User: The target is a pentapeptide repeat-containing protein from the Chryseobacterium group, possibly one domain of it: MNYFSDQKFTKISTEKLEKADYENCIFTECNFANQDLSDFKFSDCDFKDCDFSNAKIHQTAFRDVVFKNCKMIGLSFDDAHSFNISFKFEGCLLNHSSFYQLDIRKTVFKNCSLQEVDFTEANLSNSFFDDSNLTNAVFDRTILDQANLKNAINFSIDPSKNQLKKTKFAKDNLSGLLDQLQIIIE

The starting binder is a 67-residue minibinder: MSRSSLSRAERLRERARRLFDAFVARTQDIPLTDEQRERYARAVELYAAGRFEELFDEAKALVIEIF

Predicted structure:
Amino acid sequence: MNYFSDQKFTKISTEKLEKADYENCIFTECNFANQDLSDFKFSDCDFKDCDFSNAKIHQTAFRDVVFKNCKMIGLSFDDAHSFNISFKFEGCLLNHSSFYQLDIRKTVFKNCSLQEVDFTEANLSNSFFDDSNLTNAVFDRTILDQANLKNAINFSIDPSKNQLKKTKFAKDNLSGLLDQLQIIIE
Amino acid sequence: MSRSSLSRAERLRERARRLFDAFVARTQDIPLTDEQRERYARAVELYAAGRFEELFDEAKALVIEIF
Repeated sequence: MNYFSDQKFTKISTEKLEKADYENCIFTECNFANQDLSDFKFSDCDFKDCDFSNAKIHQTAFRDVVFKNCKMIGLSFDDAHSFNISFKFEGCLLNHSSFYQLDIRKTVFKNCSLQEVDFTEANLSNSFFDDSNLTNAVFDRTILDQANLKNAINFSIDPSKNQLKKTKFAKDNLSGLLDQLQIIIE
Repeated sequence: MSRSSLSRAERLRERARRLFDAFVARTQDIPLTDEQRERYARAVELYAAGRFEELFDEAKALVIEIF
């Protein structure tokens, strides 16, 4: 099995990245759109300004990876290798992606677009959603214990269908917990 | 029926539906290209055939073009 460490990859477009284990690597402005990343392993890697649109991530391992300013529309993270999966996202476009049934505790979503994201049955305990847009994101049987939603935008979370023990909200965004009641808040 | 009881195919159909709804909302006042119309026509056929993974791929392609 091939192994690469401490390397920088810049503006790799349409070129095939060798299927291997990458550790402590930096990928900048790389185009992974429509690429098959199945069975790759990324550990302690940074992805900056990368495009993952329509990438295949079946059994892809992500461990302690950071995505900054990445385009990640419609990715199925529930296809990824789930063991020790660990993410941090900053400035990412994640609309329509799925984290279905994943254990992604302590995940950071900072300044992300998470519109229409599926968090059904995900474990998001101790996660953060600062400045992230959750319009139409799906929370159903989701564990959000101790998660920080104080600066989250446009969420709709039914408290009767989700676990919210010690979940943090701002006083002015509590309306996002009431949408199932179909009340009018003026 | 809970979402946890849905098959992978059924989940992909629903995700595709949400992508198509987003595409329609963003393009309702804009003439579609020939390629967009062809993708939509293929999507209708894939839906009728129950080929939901391919349907999801077509839905993503439509939405990716407008972001």

Where do they meet?

Expert: Mostly along the target's loops. The binder's first helix lays arginines across a polar stretch that includes target Asp79, Ser76 and Glu116. Its third helix and tail cover target Asn54, Ile73 and Leu93. All structures and binding effects here are inferred by computation, not observed in experiments.

User: What happens with histidine in place of the binder's Arg3 and asparagine in place of Ala22?

Expert: Predicted binding is much weaker than for the starting design. Arg3 only grazes target Val138, Asp140 and Arg141, and Ala22 brushes target His96. The variant has no reliable pose, and those faint contacts don't explain the loss.

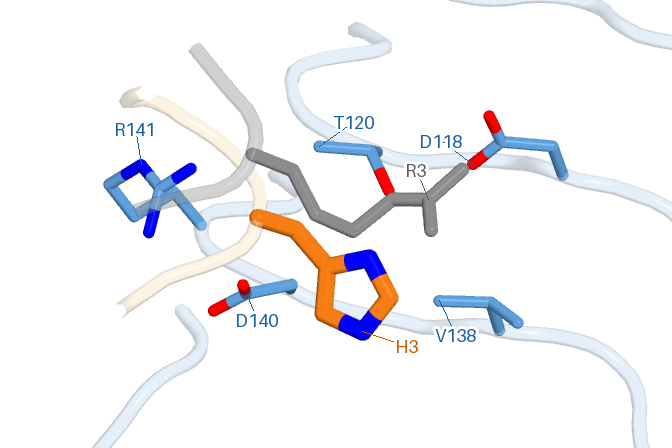
Histidine in place of Arg3 near target Val138, Asp140 and Arg141, with the old side chain gray, the new one orange and the target blue. Each close-up shows one of several predicted models, with close polar atoms joined by dashes; the text goes by what most predictions agree on, which may be fewer bonds.

User: And aspartate in place of Ser4, tryptophan in place of Asp57 and methionine in place of Val63?

Expert: They are expected to hurt badly. Ser4 hydrogen-bonds to target Glu121, which could repel an aspartate, and tryptophan cannot keep Asp57's salt bridge to target Lys56. Val63 only skims target Ile73. With the new pose uncertain, any of the three could be responsible.

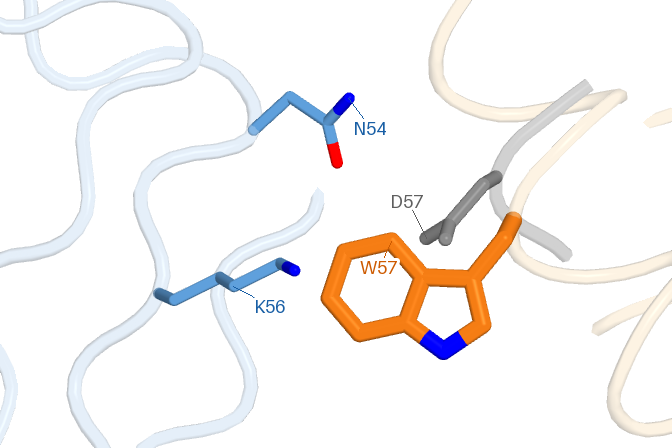
Tryptophan in place of Asp57, with target Asn54 and Lys56.

User: What about asparagine in place of Arg15 and threonine in place of Val63?

Expert: This variant is predicted to bind far more weakly. Arg15 hydrogen-bonds to target Ser76 and the backbone of Leu75 and His96, and rests against Ser98. Asparagine is probably too short to span that network, though no dependable pose emerges and the threonine may contribute.

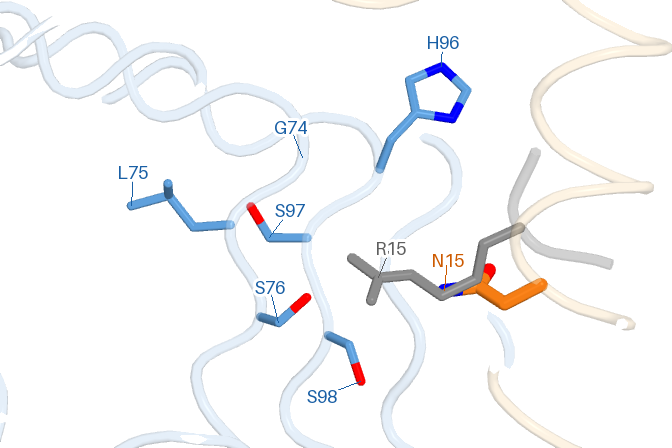
Asparagine in place of Arg15, overlaid on the earlier pose, with target Leu75, Ser76, His96 and Ser98.

User: Serine in place of both Ala22 and Lys60, with valine in place of Phe67?

Expert: Predicted binding is about the same, so the start remains the running best. Ser60 still touches target Asn54, giving up lysine's hydrogen bond there but also its like-charge approach to target Lys56. Val67 keeps target Ile73 and trades Leu93 for Lys71, while binder Phe56 picks up target Gly74. Ser22 merely brushes target His96. Gains and losses may cancel.

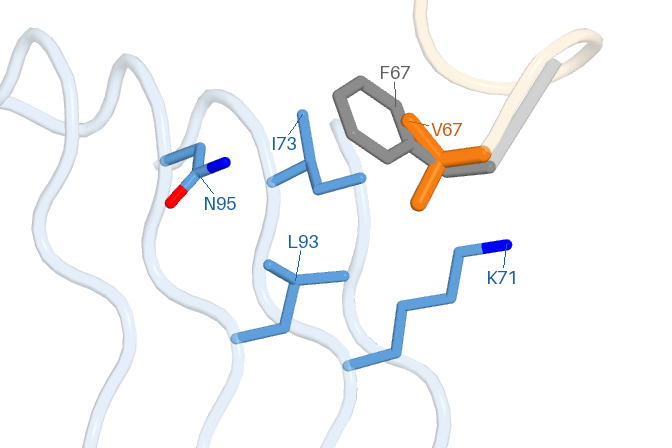
Valine in place of Phe67, with target Lys71, Ile73 and Leu93.

User: How about tryptophan in place of both Ser2 and Arg3, and lysine in place of Leu19?

Expert: The predicted effect is strongly negative, with no trustworthy pose. Ser2 and Arg3 sit at the fringe, near target Arg141, while Leu19 lies against target His96. Two bulky rings might crowd the edge, or a charge might suit the histidine contact poorly.

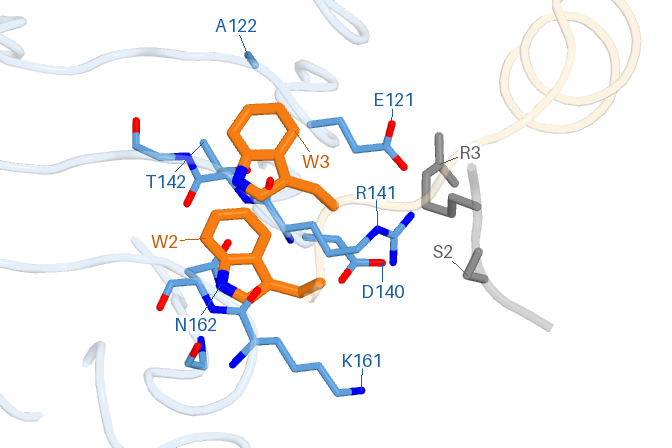
Tryptophans in place of Ser2 and Arg3, overlaid on the earlier pose, with target Asp140 and Arg141.

User: Methionine in place of Arg18 and valine in place of Ile64?

Expert: The pair is predicted to destabilize the complex, and its placement is uncertain. Methionine cannot reproduce Arg18's salt bridge to target Glu116 or its hydrogen bond to the Asn136 backbone. Valine offers one carbon less where Ile64 nestles against target Ser53, Asn54 and Ile73. Either could matter.

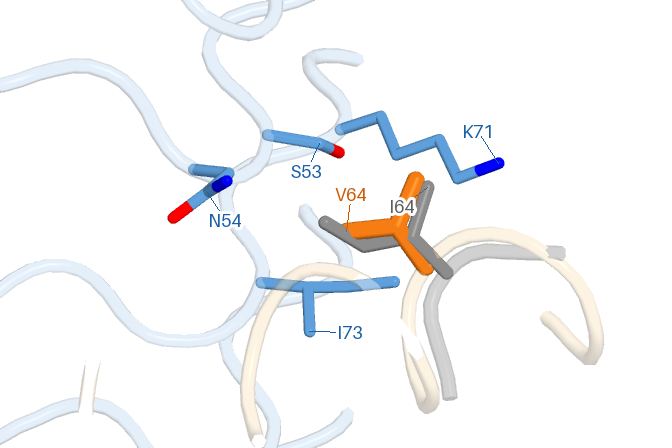
Valine in place of Ile64, with target Ser53, Asn54 and Ile73.

User: Glutamate in place of Arg3 and proline in place of Arg8?

Expert: Predicted binding is weaker, without a settled pose. Proline removes Arg8's salt bridge to target Asp79 and may disturb the first helix. Glutamate also reverses a charge near target Asp140.

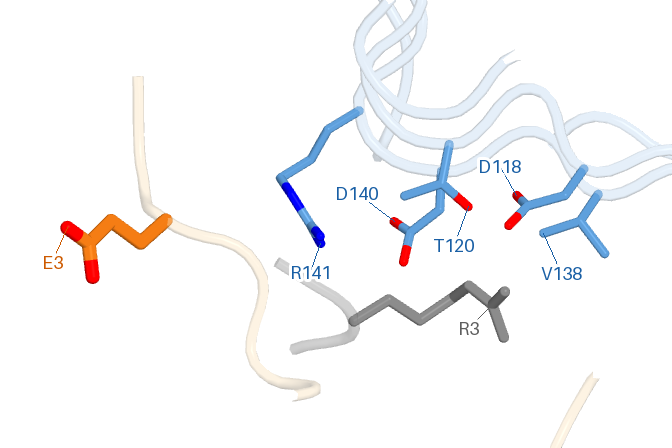
Glutamate in place of Arg3, overlaid on the earlier pose, with target Asp140 and Arg141.

User: Asparagine in place of Ser4, methionine in place of Arg8 and serine in place of Asp57?

Expert: These are expected to hurt considerably. The binder loses the charges that pair with target Asp79 and Lys56, and alters its hydrogen-bond partner for target Glu121. Losing two salt bridges is a plausible cause, though the new geometry is unresolved.

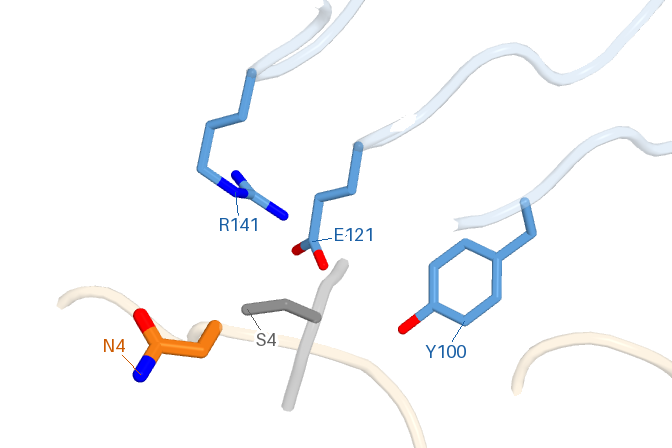
Asparagine in place of Ser4, overlaid on the earlier pose, with target Tyr100, Glu121 and Arg141.

User: Glutamine in place of Arg8 and methionine in place of Arg11?

Expert: The variant is predicted to bind much more weakly and cannot be placed with confidence. Arg8 pairs with target Asp79, and Arg11 leans on target Tyr100. Both replacements are neutral, suggesting that this acidic region favors positive charge.

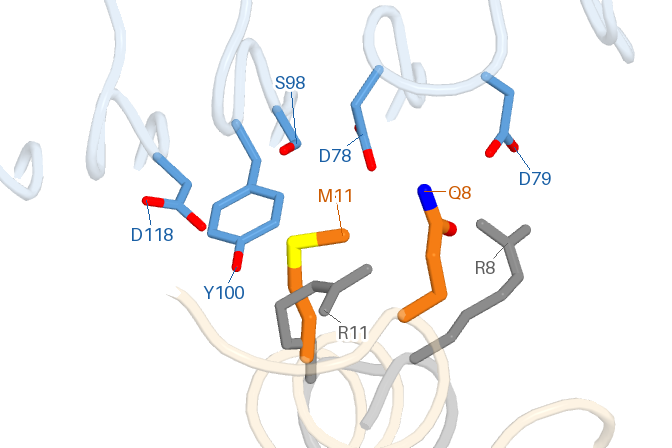
Glutamine in place of Arg8 and methionine in place of Arg11, overlaid on the earlier pose, with target Asp78, Asp79 and Tyr100.

User: Alanine in place of Arg18 and methionine in place of Phe67?

Expert: The predicted effect is roughly neutral, and the start stays the running best. Met67 covers target Ile73 and Leu93 as phenylalanine does. Ala18 gives up the bonds to target Glu116 and Asn136, only grazing His96 and Glu116. Arg18 thus looks dispensable, which shifts suspicion in the earlier pair toward Val64 or the methionine itself.

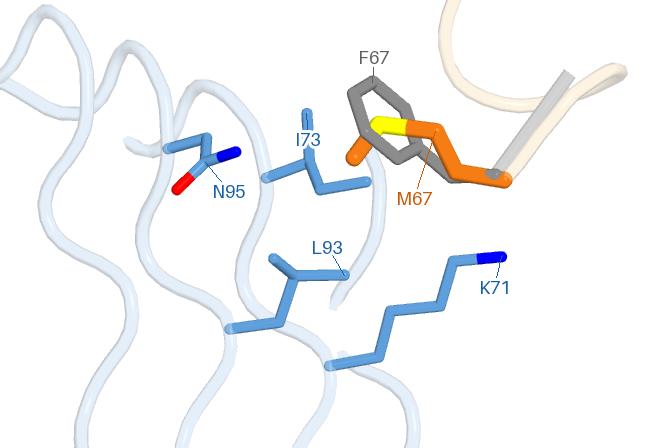
Methionine in place of Phe67, with target Ile73 and Leu93.

User: What does tyrosine in place of Phe67 do?

Expert: It is predicted to bind more tightly and becomes the running best. The ring still sits on target Ile73 and Leu93, and now also touches and hydrogen-bonds to Asn95. Binder Lys60 gains packing against target Asn54 too. Tyrosine probably suits a greasy patch with a polar rim, since it adds a hydroxyl without sacrificing the ring.

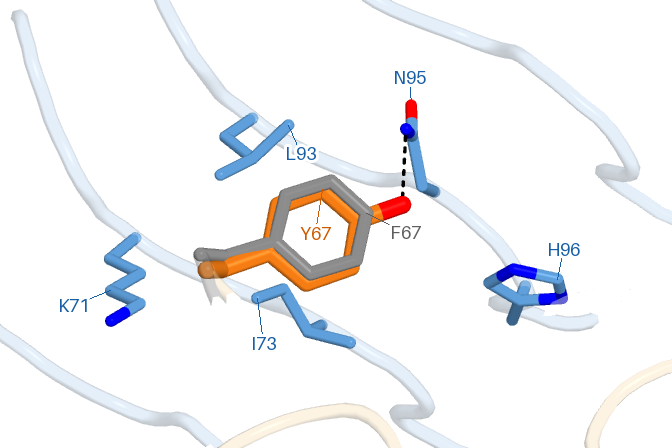
Tyrosine in place of Phe67, with target Ile73, Leu93 and Asn95.

User: With Tyr67 kept, what about leucine in place of Met1?

Expert: Predicted binding is essentially unchanged, so Met1 stays. It barely reaches target Arg141, and leucine makes no lasting contact, as fits a peripheral position.

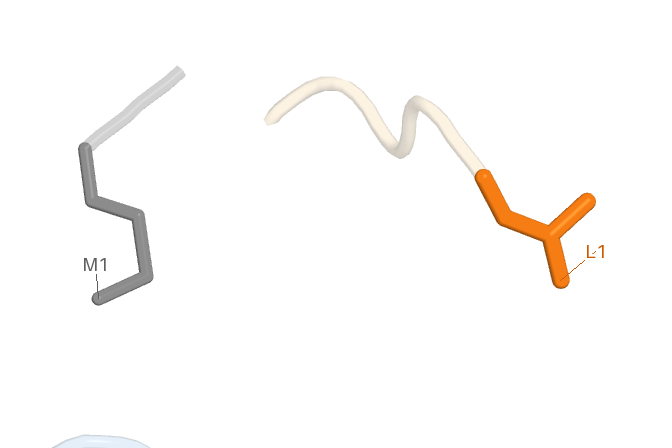
Leucine in place of Met1, with the old binder overlaid on the new pose and no target residue near enough to draw.

User: Serine in place of Arg8, phenylalanine in place of Ala59 and leucine in place of Tyr67?

Expert: They are predicted to destabilize the complex severely, leaving no credible pose. The salt bridge to target Asp79 and the hydrogen bond to target Asn95 both become impossible. Ala59 has no steady target contact, but a large ring there could disrupt the binder's own packing.

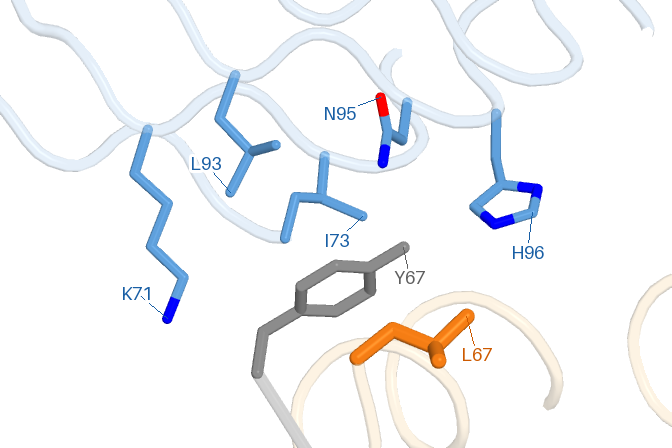
Leucine in place of Tyr67, with target Ile73, Leu93 and Asn95.

User: Proline in place of Arg3, alanine in place of Ser4 and leucine in place of Lys60?

Expert: The predicted effect is positive, and all three join the running best. Leu60 loses lysine's hydrogen bond to target Asn54 but still lies against Asn54 and Gly74, and adds Ile73. Binder Tyr67 gains a hydrogen bond to target His96. Positions 3 and 4 make at most faint contact before or after, so leucine's nonpolar packing is the likeliest explanation, though it isn't tested alone.

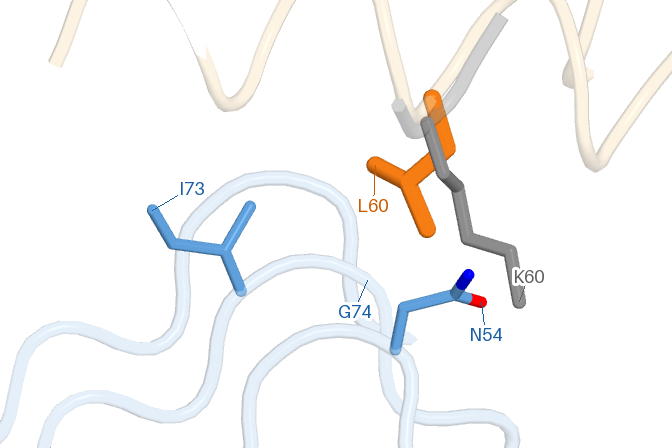
Leucine in place of Lys60, with target Asn54, Ile73 and Gly74.

User: And leucine in place of Val63?

Expert: Predicted binding is far weaker, so valine stays. Val63 just brushes target His96, whereas leucine presses against it. More contact doesn't explain a loss, though the larger side chain may strain the fit. Variants carrying methionine or the more polar threonine here also fare poorly, albeit alongside other mutations.

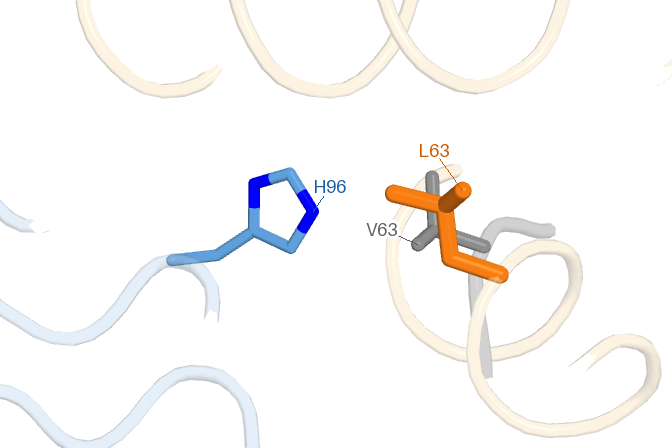
Leucine in place of Val63, with target His96.

User: Methionine in place of Leu19 and serine in place of Ala22?

Expert: Together they are expected to help, and both are kept. Met19 lies against target His96 as leucine does, while Ser22 turns alanine's glancing touch into a hydrogen bond. Binder Val63 now rests on that histidine and Arg15 bonds to the backbone of target Gly74, although Tyr67 loses its hydrogen bond to His96. Ser22 makes no such bond in the earlier variant with Leu19, so it may depend on its surroundings. Neither mutation earns sole credit.

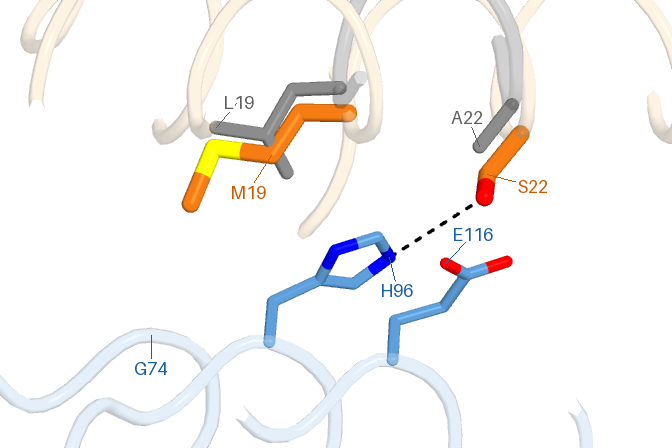
Methionine in place of Leu19 and serine in place of Ala22, with target Gly74, His96 and Glu116.

User: Which design comes out best overall?

Expert: That one, carrying Pro3, Ala4, Met19, Ser22, Leu60 and Tyr67. It is predicted to bind much more tightly than the start, with a confidently modelled interface: MSPASLSRAERLRERARRMFDSFVARTQDIPLTDEQRERYARAVELYAAGRFEELFDEALALVIEIY

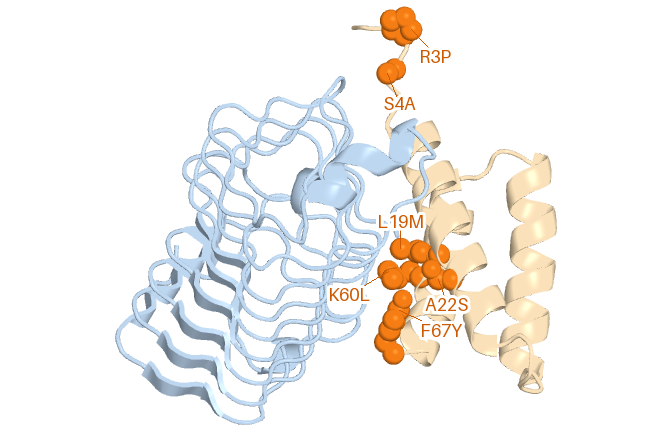
The final complex, with the target pale blue, the binder pale orange and side chains that differ from the start as orange spheres.

User: So what does this target want from a binder?

Expert: On the polar side, the predictions favor arginines at binder positions 8, 11 and 15. In the final model, Arg8 pairs with target Asp79, Arg11 with Asp78 while leaning on Tyr100, and Arg15 bonds to Ser76 and nearby backbone. Binder Asp57 complements target Lys56. Support for these comes only from combined mutations, and Arg18's salt bridge appears optional.

Around target Ile73, they favor nonpolar Leu60 and Ile64, plus Tyr67, whose hydroxyl reaches target Asn95 and which is the one gain isolated by a single mutation. Around target His96, they favor flexible Met19, a small hydrogen-bonding Ser22 and compact Val63.

They argue against enlarging position 63 and, less directly, against removing the charges at 8, 11, 15 and 57 or crowding the binder's N-terminus with large rings.